# Tuning a minibinder against a bacterial chemoreceptor zinc-binding protein

The starting design was an 86-residue minibinder that laid two of its helices against a helical face of its target, a bacterial chemoreceptor zinc-binding domain-containing protein. All structures and outcomes here are computed predictions, unverified by experiment.

Target sequence: MSELEALVTKAIAAHGQWKIRLRQAIETGKSEWTVDQVKVDDQCVLGKWIYGDAVVRFPGDSLVREIRELHREFHQEAAKVLSLALMGRKAEAERLMEQGSAYARISGSLVRALQKLGQKAA

Starting binder: MSRAEMLAEQIAVMLEFFIGLLAENPEAVRYARRMIELAKRFARLGIDADARELQRLYEEFRRKFDVDEYELDFLRSLIEKMARSR

Predicted starting complex, target first:
């Protein structure tokens, strides 16, 4: 149970780091990551858990299903932002991350869903 | 490892992330590092004054620096859980 809380915290921090990376990519037009690398949702800590242990430990769980969908959508939105940033389309990339955007809504929903997952462990 | 110690480690994970986010702001980094030290100290010693100071610094940090509100709210929840764990 405590290991699930630690996973939740790592997942929130790791996905928060994409905000830093994407803003840097917008500012510089460069990134160490490719769009295809960002789009893939099963290589990060949370993605490995979703498609690994979660399948065994929480079969059919609606919260886990919600997290999986939000996480996949997050990677898709992050990849869209990165694509525009790498093309030098700064204003468009910025709009995709501003308040009210799909990126912002998905990011917030993912954090809230992960917080709920940590509460299940309590 | 105690419940408080486990929560302090999670608080540190979030604050280390904020340190990376705000790396170009020495004041923000100093706040975050002090908050980590207070969390670890509270987890070890259980002194209520350390938890109160951590909560005060959190509120100042939230007001002074531009960090996503959901990530800040999550950090707040960890701090509150740790304070209640003793």
């Amino acid at each position: 149970m405590s290991e699930l809380e630690a996973l939740v915290t790592k997942a929130i921090a790791a996905h928060g780091q994409w905000k830093i990376r994407l803003r840097q990519a917008i500012e510089t037009g460069k990134s160490e990551w490719t769009v295809d690398q960002v789009k893939v949702d099963d290589q990060c800590v949370l993605g490995k858990w979703i498609y690994g242990d979660a399948v065994v430990r929480f079969p059919g769980d609606s919260l886990v299903r919600e997290i999986r969908e939000l996480h996949r959508e997050f990677h898709q939105e992050a990849a869209k932002v990165l694509s525009l940033a790498l093309m030098g389309r700064k204003a468009e990339a910025e709009r995709l991350m501003e308040q009210g955007s799909a990126y912002a809504r998905i990011s917030g929903s993912l954090v809230r869903a992960l917080q709920k997952l940590g509460q299940k462990a309590a | 490892m105690s419940r408080a110690e486990m929560l302090a480690e999670q608080i540190a994970v979030m604050l280390e992330f904020f340190i990376g986010l705000l790396a170009e702001n020495p004041e923000a980094v100093r706040y975050a590092r002090r908050m980590i030290e207070l969390a670890k100290r509270f987890a070890r010693l259980g002194i209520d004054a350390d938890a109160r100071e951590l909560q005060r610094l959190y509120e100042e940090f939230r007001r002074k620096f531009d960090v996503d509100e959901y990530e800040l709210d999550f950090l707040r929840s960890l701090i509150e859980k740790m304070a209640r764990s003793r």

On binder helix 1, Arg3 formed a salt bridge with target Glu5, and Met6 rested on target Ser2. The binder's Gln10, Val13 and Met14 gathered around target Thr9, while its Phe17 and Leu21 met target Ile20. From helix 4, Tyr70 lay over target Gly108, Val111 and Arg112, and Phe74 sat between target Ile12 and Gln115.

Each variant was made from the best design so far, called the parent, and compared with it. All replacements were in the binder.

## 1. p.Arg3Met/p.Phe17Ile

In the model, p.Arg3Met/p.Phe17Ile seemed to diminish affinity sharply. The pair removed the charge facing target Glu5 and the aromatic ring covering target Gly16, Gln17 and Ile20. No reliable bound structure emerged, and the two effects could not be separated.

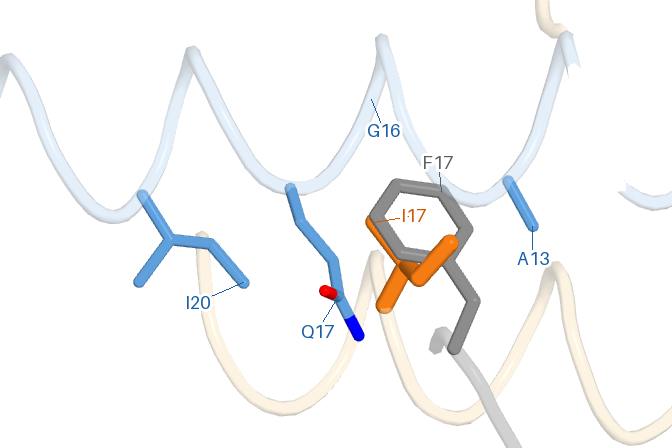
The p.Phe17Ile replacement, old side chain in gray and new in orange, with target Ala13, Gly16, Gln17 and Ile20 in blue. Only one of the repeated predictions is pictured each time, with dashes for its possible hydrogen bonds; a bond that most other predictions lack is treated as absent in the text.

## 2. p.Met14Val

The predicted affinity conferred by p.Met14Val trailed the parent's. Methionine had nestled against target Thr9, Ile12 and Ala13. Short, branched valine may have been unable to fill that space, although the variant's placement was too uncertain to tell.

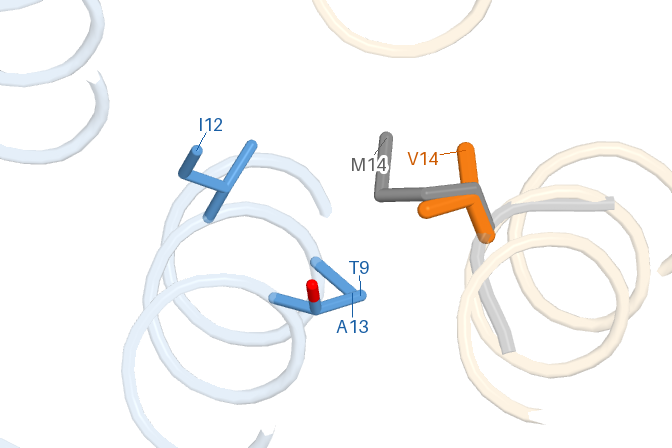
The p.Met14Val variant laid onto the earlier design's pose, with target Thr9, Ile12 and Ala13.

## 3. p.Phe17His

With p.Phe17His, predicted binding was about on par with the parent, which was kept. Histidine still covered target Gly16 and Gln17, exchanged contact with target Ile20 for Ala13, and added a hydrogen bond to Gln17. That bond may have offset the smaller hydrophobic surface.

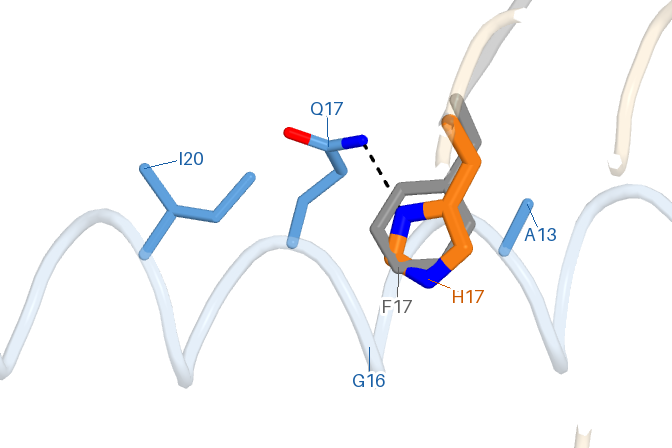
The p.Phe17His replacement beside target Ala13, Gly16, Gln17 and Ile20.

## 4. p.Met6Ile/p.Phe74Met

By the model's reckoning, p.Met6Ile/p.Phe74Met was a much weaker binder than the parent. Met6 had touched target Ser2, and Phe74 had spanned target Val8, Thr9, Ile12 and Gln115. Either branching close to the helical backbone or losing a rigid ring could have hurt, but there was no dependable complex to inspect.

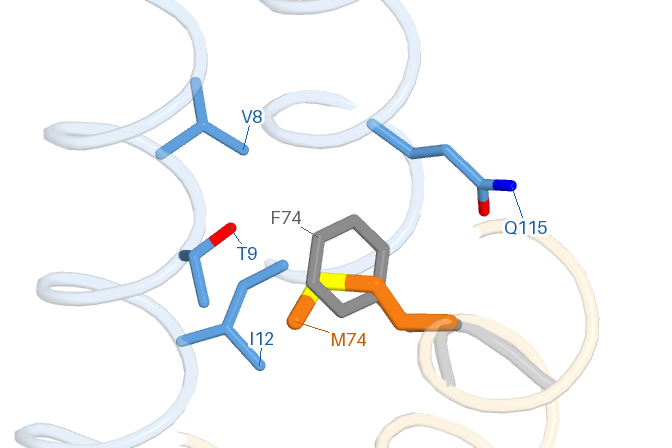
The p.Phe74Met replacement, with the variant laid onto the earlier design's pose beside target Val8, Thr9, Ile12 and Gln115.

## 5. p.Met14Leu/p.Leu21Ile

The pair p.Met14Leu/p.Leu21Ile seemed to lower predicted affinity. Both replacements kept a hydrophobic side chain but changed its shape, one facing target Thr9, Ile12 and Ala13, the other target Ile20. The model could not place this variant confidently. Shape probably mattered at one or both sites.

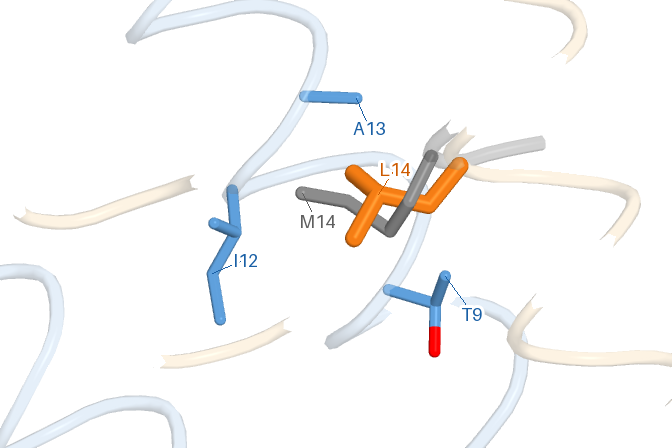
The p.Met14Leu replacement with target Thr9, Ile12 and Ala13.

## 6. p.Gln10Asn

The computed affinity with p.Gln10Asn far exceeded the parent's, and this variant became the new parent. Asparagine, one methylene shorter, still touched target Thr9 but gave up glutamine's hydrogen bond to it. Elsewhere, binder Lys81 gained a salt bridge with target Glu5, so the benefit may have come indirectly, through how the helices settled.

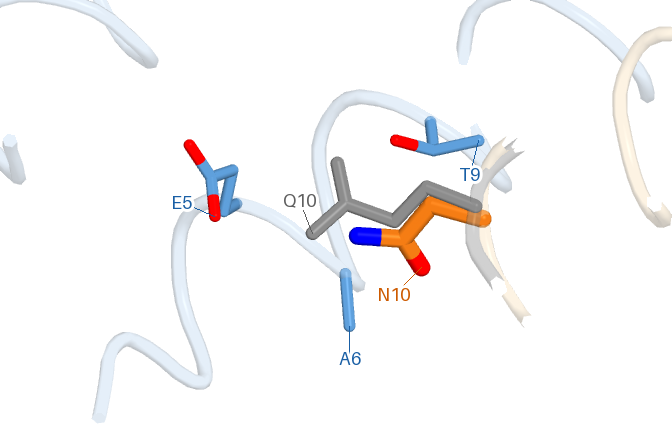
The p.Gln10Asn replacement near target Glu5, Ala6 and Thr9.

## 7. p.Phe74His

The p.Phe74His variant was predicted to bind more tightly and was carried forward. Histidine lost the contact with target Val8, kept those with target Thr9, Ile12 and Gln115, and hydrogen-bonded to Thr9. Binder Asp73 also gained a hydrogen bond to target Gln115. A ring able to both pack and bond apparently suited this partly polar patch.

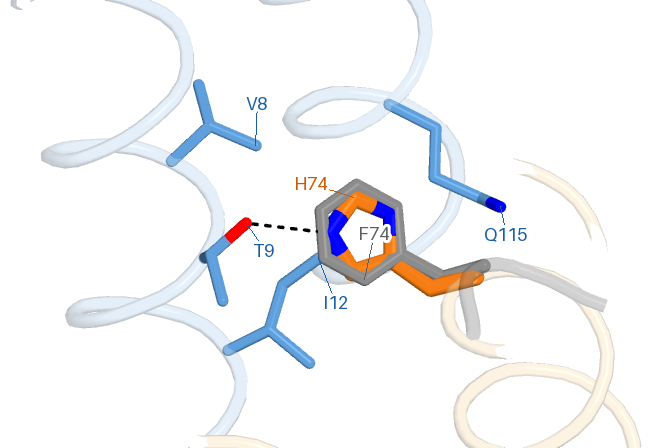
The p.Phe74His replacement among target Val8, Thr9, Ile12 and Gln115.

## 8. p.Leu21Ile

The model judged p.Leu21Ile a far weaker binder than the parent. Isoleucine still met target Ile20, but binder Phe17 no longer did. Since variant 3 had lost that contact without penalty, the contacts did not fully explain the drop. Isoleucine's branching near the backbone may have fitted this helical position poorly.

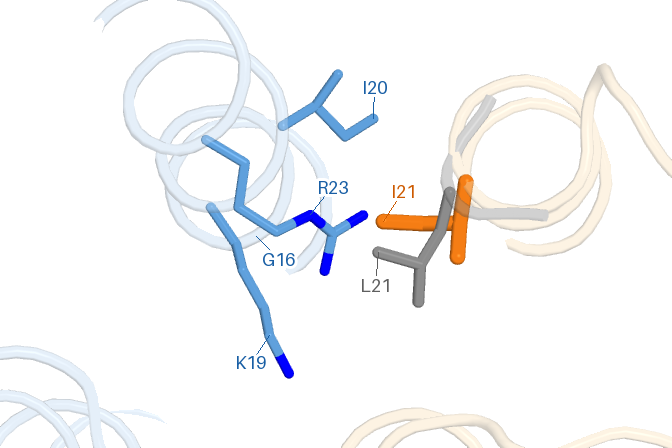
The p.Leu21Ile replacement with target Gly16, Lys19, Ile20 and Arg23.

## 9. p.Met6Asp/p.Asn10Gln

Together, p.Met6Asp/p.Asn10Gln appeared to enhance modelled affinity, and both passed into the parent. The restored glutamine lay against target Glu5, Ala6 and Thr9 and recovered its hydrogen bond to Thr9. Asp6 traded methionine's contact with target Ser2 for a place near the like-charged target Glu5, and binder Asp68 lost a salt bridge with target Lys19.

These mixed changes did not readily explain the gain, especially as asparagine had outperformed glutamine earlier. Neither replacement could be credited alone.

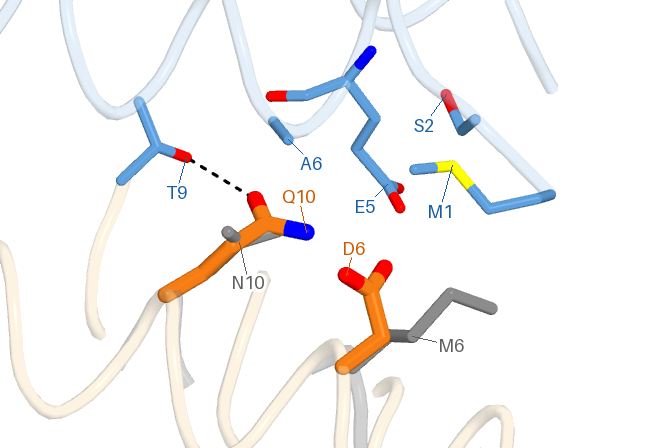
The p.Met6Asp/p.Asn10Gln pair with target Met1, Ser2, Glu5, Ala6 and Thr9.

## 10. p.Phe17Met

The affinity predicted for p.Phe17Met fell short of the parent's. Phenylalanine had covered target Ala13, Gly16, Gln17 and Ile20, whereas methionine reached only the first two, perhaps too little of this surface. A new hydrogen bond from binder Gln10 to target Glu5 and contact between binder Leu21 and target Lys19 did not compensate.

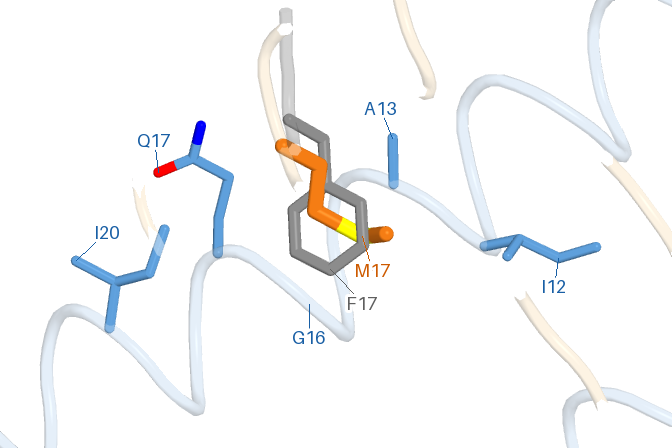
The p.Phe17Met replacement facing target Ile12, Ala13, Gly16, Gln17 and Ile20.

## 11. p.Gly20Glu

For p.Gly20Glu, expected binding was roughly level with the parent, and the replacement was not kept. Glycine had only grazed target Ile20. Glutamate leaned on it and hydrogen-bonded to target Gln17, but the cost of restraining and partly desolvating a charged side chain may have cancelled the benefit.

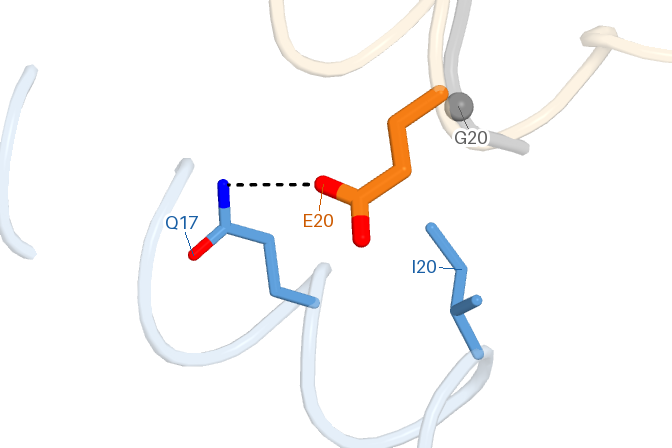
The p.Gly20Glu replacement beside target Gln17 and Ile20.

## 12. p.Arg3Asp/p.Gln10Arg

As modelled, p.Arg3Asp/p.Gln10Arg was a much weaker binder than the parent. The first replacement reversed the charge facing target Glu5, and the second put a long cation where glutamine had bonded to target Thr9. Repulsion and crowding were both plausible, but no trustworthy binding arrangement emerged.

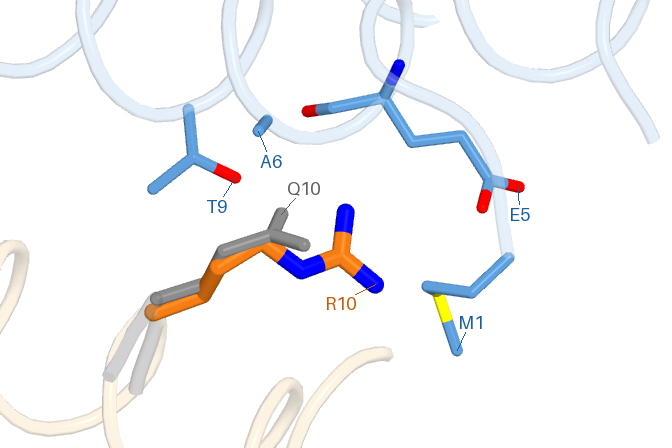
The p.Gln10Arg replacement with target Met1, Glu5, Ala6 and Thr9.

## 13. p.Arg3His/p.Leu7His

The combination p.Arg3His/p.Leu7His seemed to reduce computed affinity. His3 made no lasting target contact, ending the salt bridge with target Glu5. His7 hydrogen-bonded to that glutamate, which leucine had only brushed, and binder Asp6 was no longer close to it. The lost bridge may have outweighed both changes, though neither replacement was tested alone.

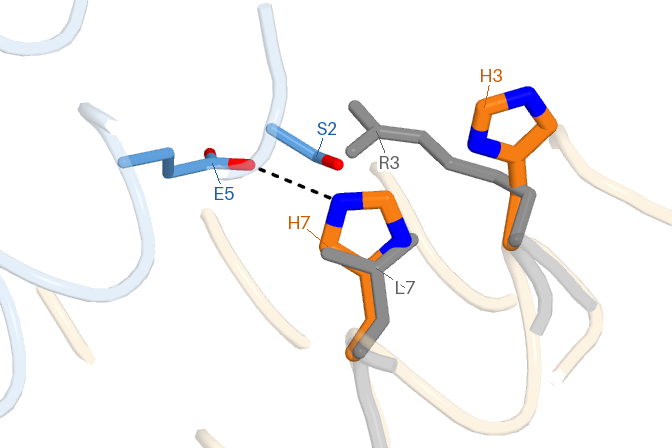
The p.Arg3His/p.Leu7His pair near target Ser2 and Glu5.

## 14. p.Glu71Asn

The modelled affinity with p.Glu71Asn lagged far behind the parent's. Glutamate had made only glancing contact with target Ile12, Gly16 and Val111, and the variant could not be placed reliably, so contacts offered no explanation. Asparagine's lower helix propensity might have unsettled the start of binder helix 4.

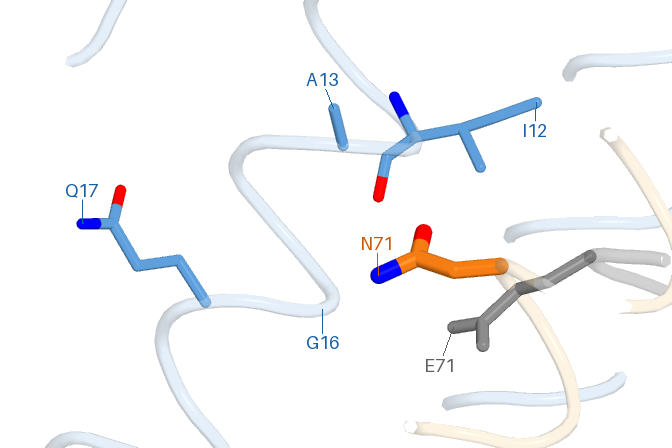
The p.Glu71Asn replacement with target Ile12, Ala13, Gly16 and Gln17.

## 15. p.Phe17Leu

The p.Phe17Leu variant was predicted to bind about as tightly as the parent, which stayed unchanged. Leucine retained target Gly16 and Gln17 but lost Ala13 and Ile20. Binder Gln10 and Leu21 gained the same contacts as in variant 10, while binder His74 stopped packing against target Thr9. Leucine and histidine both reached target Gln17 from position 17 and methionine did not, which may explain their different results.

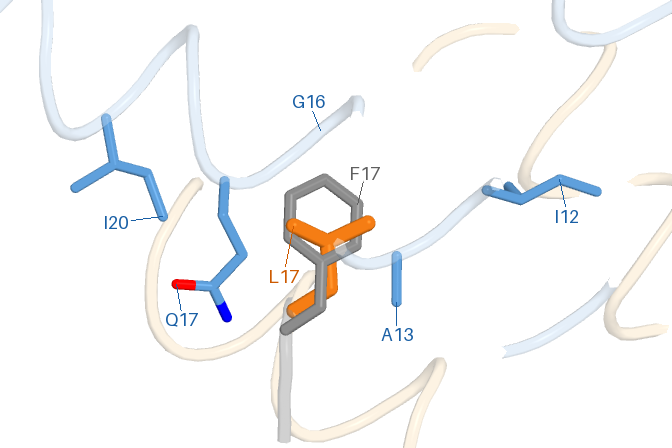
The p.Phe17Leu replacement facing target Ile12, Ala13, Gly16, Gln17 and Ile20.

## 16. p.Met14Arg/p.Leu21His

By the model's estimate, p.Met14Arg/p.Leu21His bound far more weakly than the parent. Methionine had rested on target Thr9 and Ile12, and leucine on target Ile20. Charged or polar groups probably suited these largely hydrophobic spots poorly, but the bound structure was uncertain and neither replacement could be singled out.

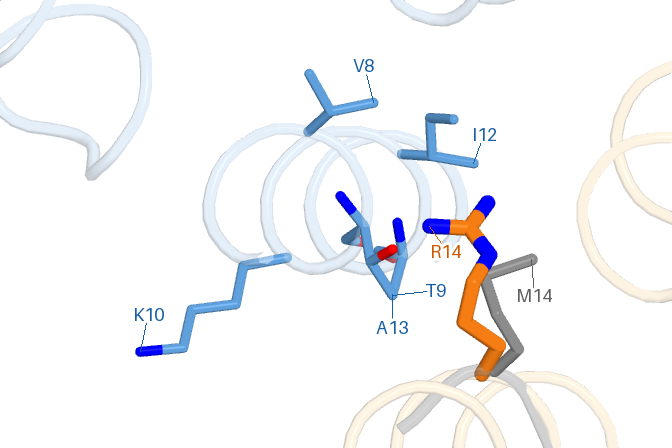
The p.Met14Arg replacement, with the variant laid onto the earlier design's pose beside target Val8, Thr9, Lys10, Ile12 and Ala13.

## 17. p.Val13Glu

Introducing p.Val13Glu seemed to cut predicted affinity severely. Valine's packing against target Thr9 gave way to a salt bridge with target Lys10, and binder Asp68 regained its bridge to target Lys19. Solvent-exposed ion pairs often contribute little, and these may not have repaid the loss of a nonpolar contact.

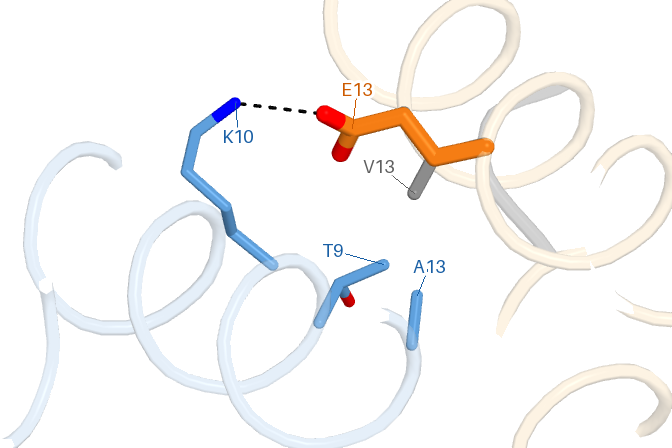
The p.Val13Glu replacement near target Thr9, Lys10 and Ala13.

## 18. p.Glu71Tyr

The predicted affinity conferred by p.Glu71Tyr exceeded the parent's, and the replacement was kept. Tyrosine settled against target Ile12, Gly16 and Val111, which glutamate had scarcely reached, plausibly filling a nonpolar gap. Binder Asp68 recovered its salt bridge with target Lys19, although binder Asp73 lost its hydrogen bond to target Gln115 and binder His74 its packing against target Thr9.

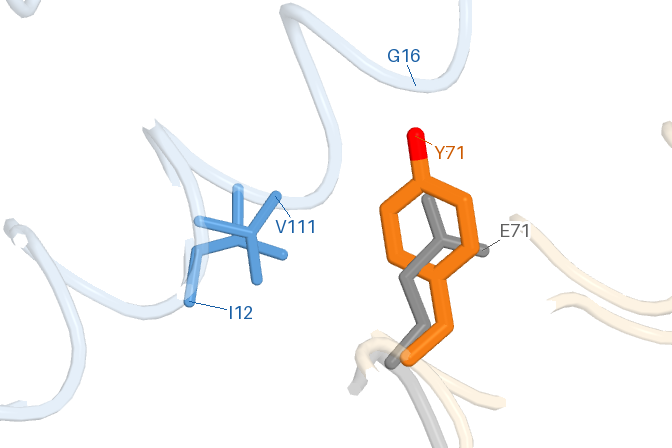
The p.Glu71Tyr replacement with target Ile12, Gly16 and Val111.

## The best design

Variant 18 ranked highest overall, with a confidently modelled interface and far better predicted binding than the start. It carried p.Met6Asp/p.Glu71Tyr/p.Phe74His, position 10 having returned to glutamine.

Final binder: MSRAEDLAEQIAVMLEFFIGLLAENPEAVRYARRMIELAKRFARLGIDADARELQRLYEEFRRKFDVDEYYLDHLRSLIEKMARSR

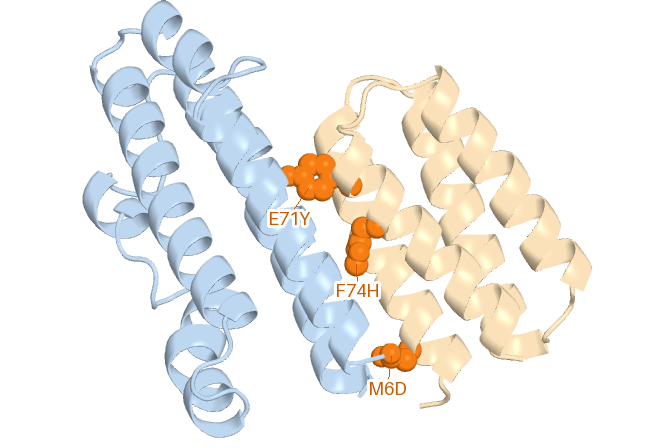
The final complex, with the target in pale blue, the binder in pale orange and side chains that differ from the start as orange spheres.

## What this target wants from a binder

The predictions favor well-fitted nonpolar side chains on binder helix 1: Val13 and Met14 at target Thr9, with the methionine also reaching target Ile12, and Leu21 at target Ile20. Binder position 17 accepts phenylalanine, histidine or leucine, all covering target Gly16 and Gln17. Position 10 suits a neutral amide, whose best length may depend on its neighbors.

On binder helix 4, they favor rings: Tyr70 over target Gly108 and Val111, Tyr71 against target Ile12, Gly16 and Val111, and His74 hydrogen-bonded to target Thr9. Around this core, the best model pairs binder Arg3 and Lys81 with target Glu5, and binder loop residue Asp68 with target Lys19.

They argue against valine at binder position 14, isoleucine at 21, methionine at 17, glutamate at 13 and asparagine at 71. Every variant lacking Arg3 also fared worse, though each carried a second replacement. Extra hydrogen bonds and salt bridges did not reliably improve predicted binding, so the predictions favor adding them only where the core packing is largely preserved.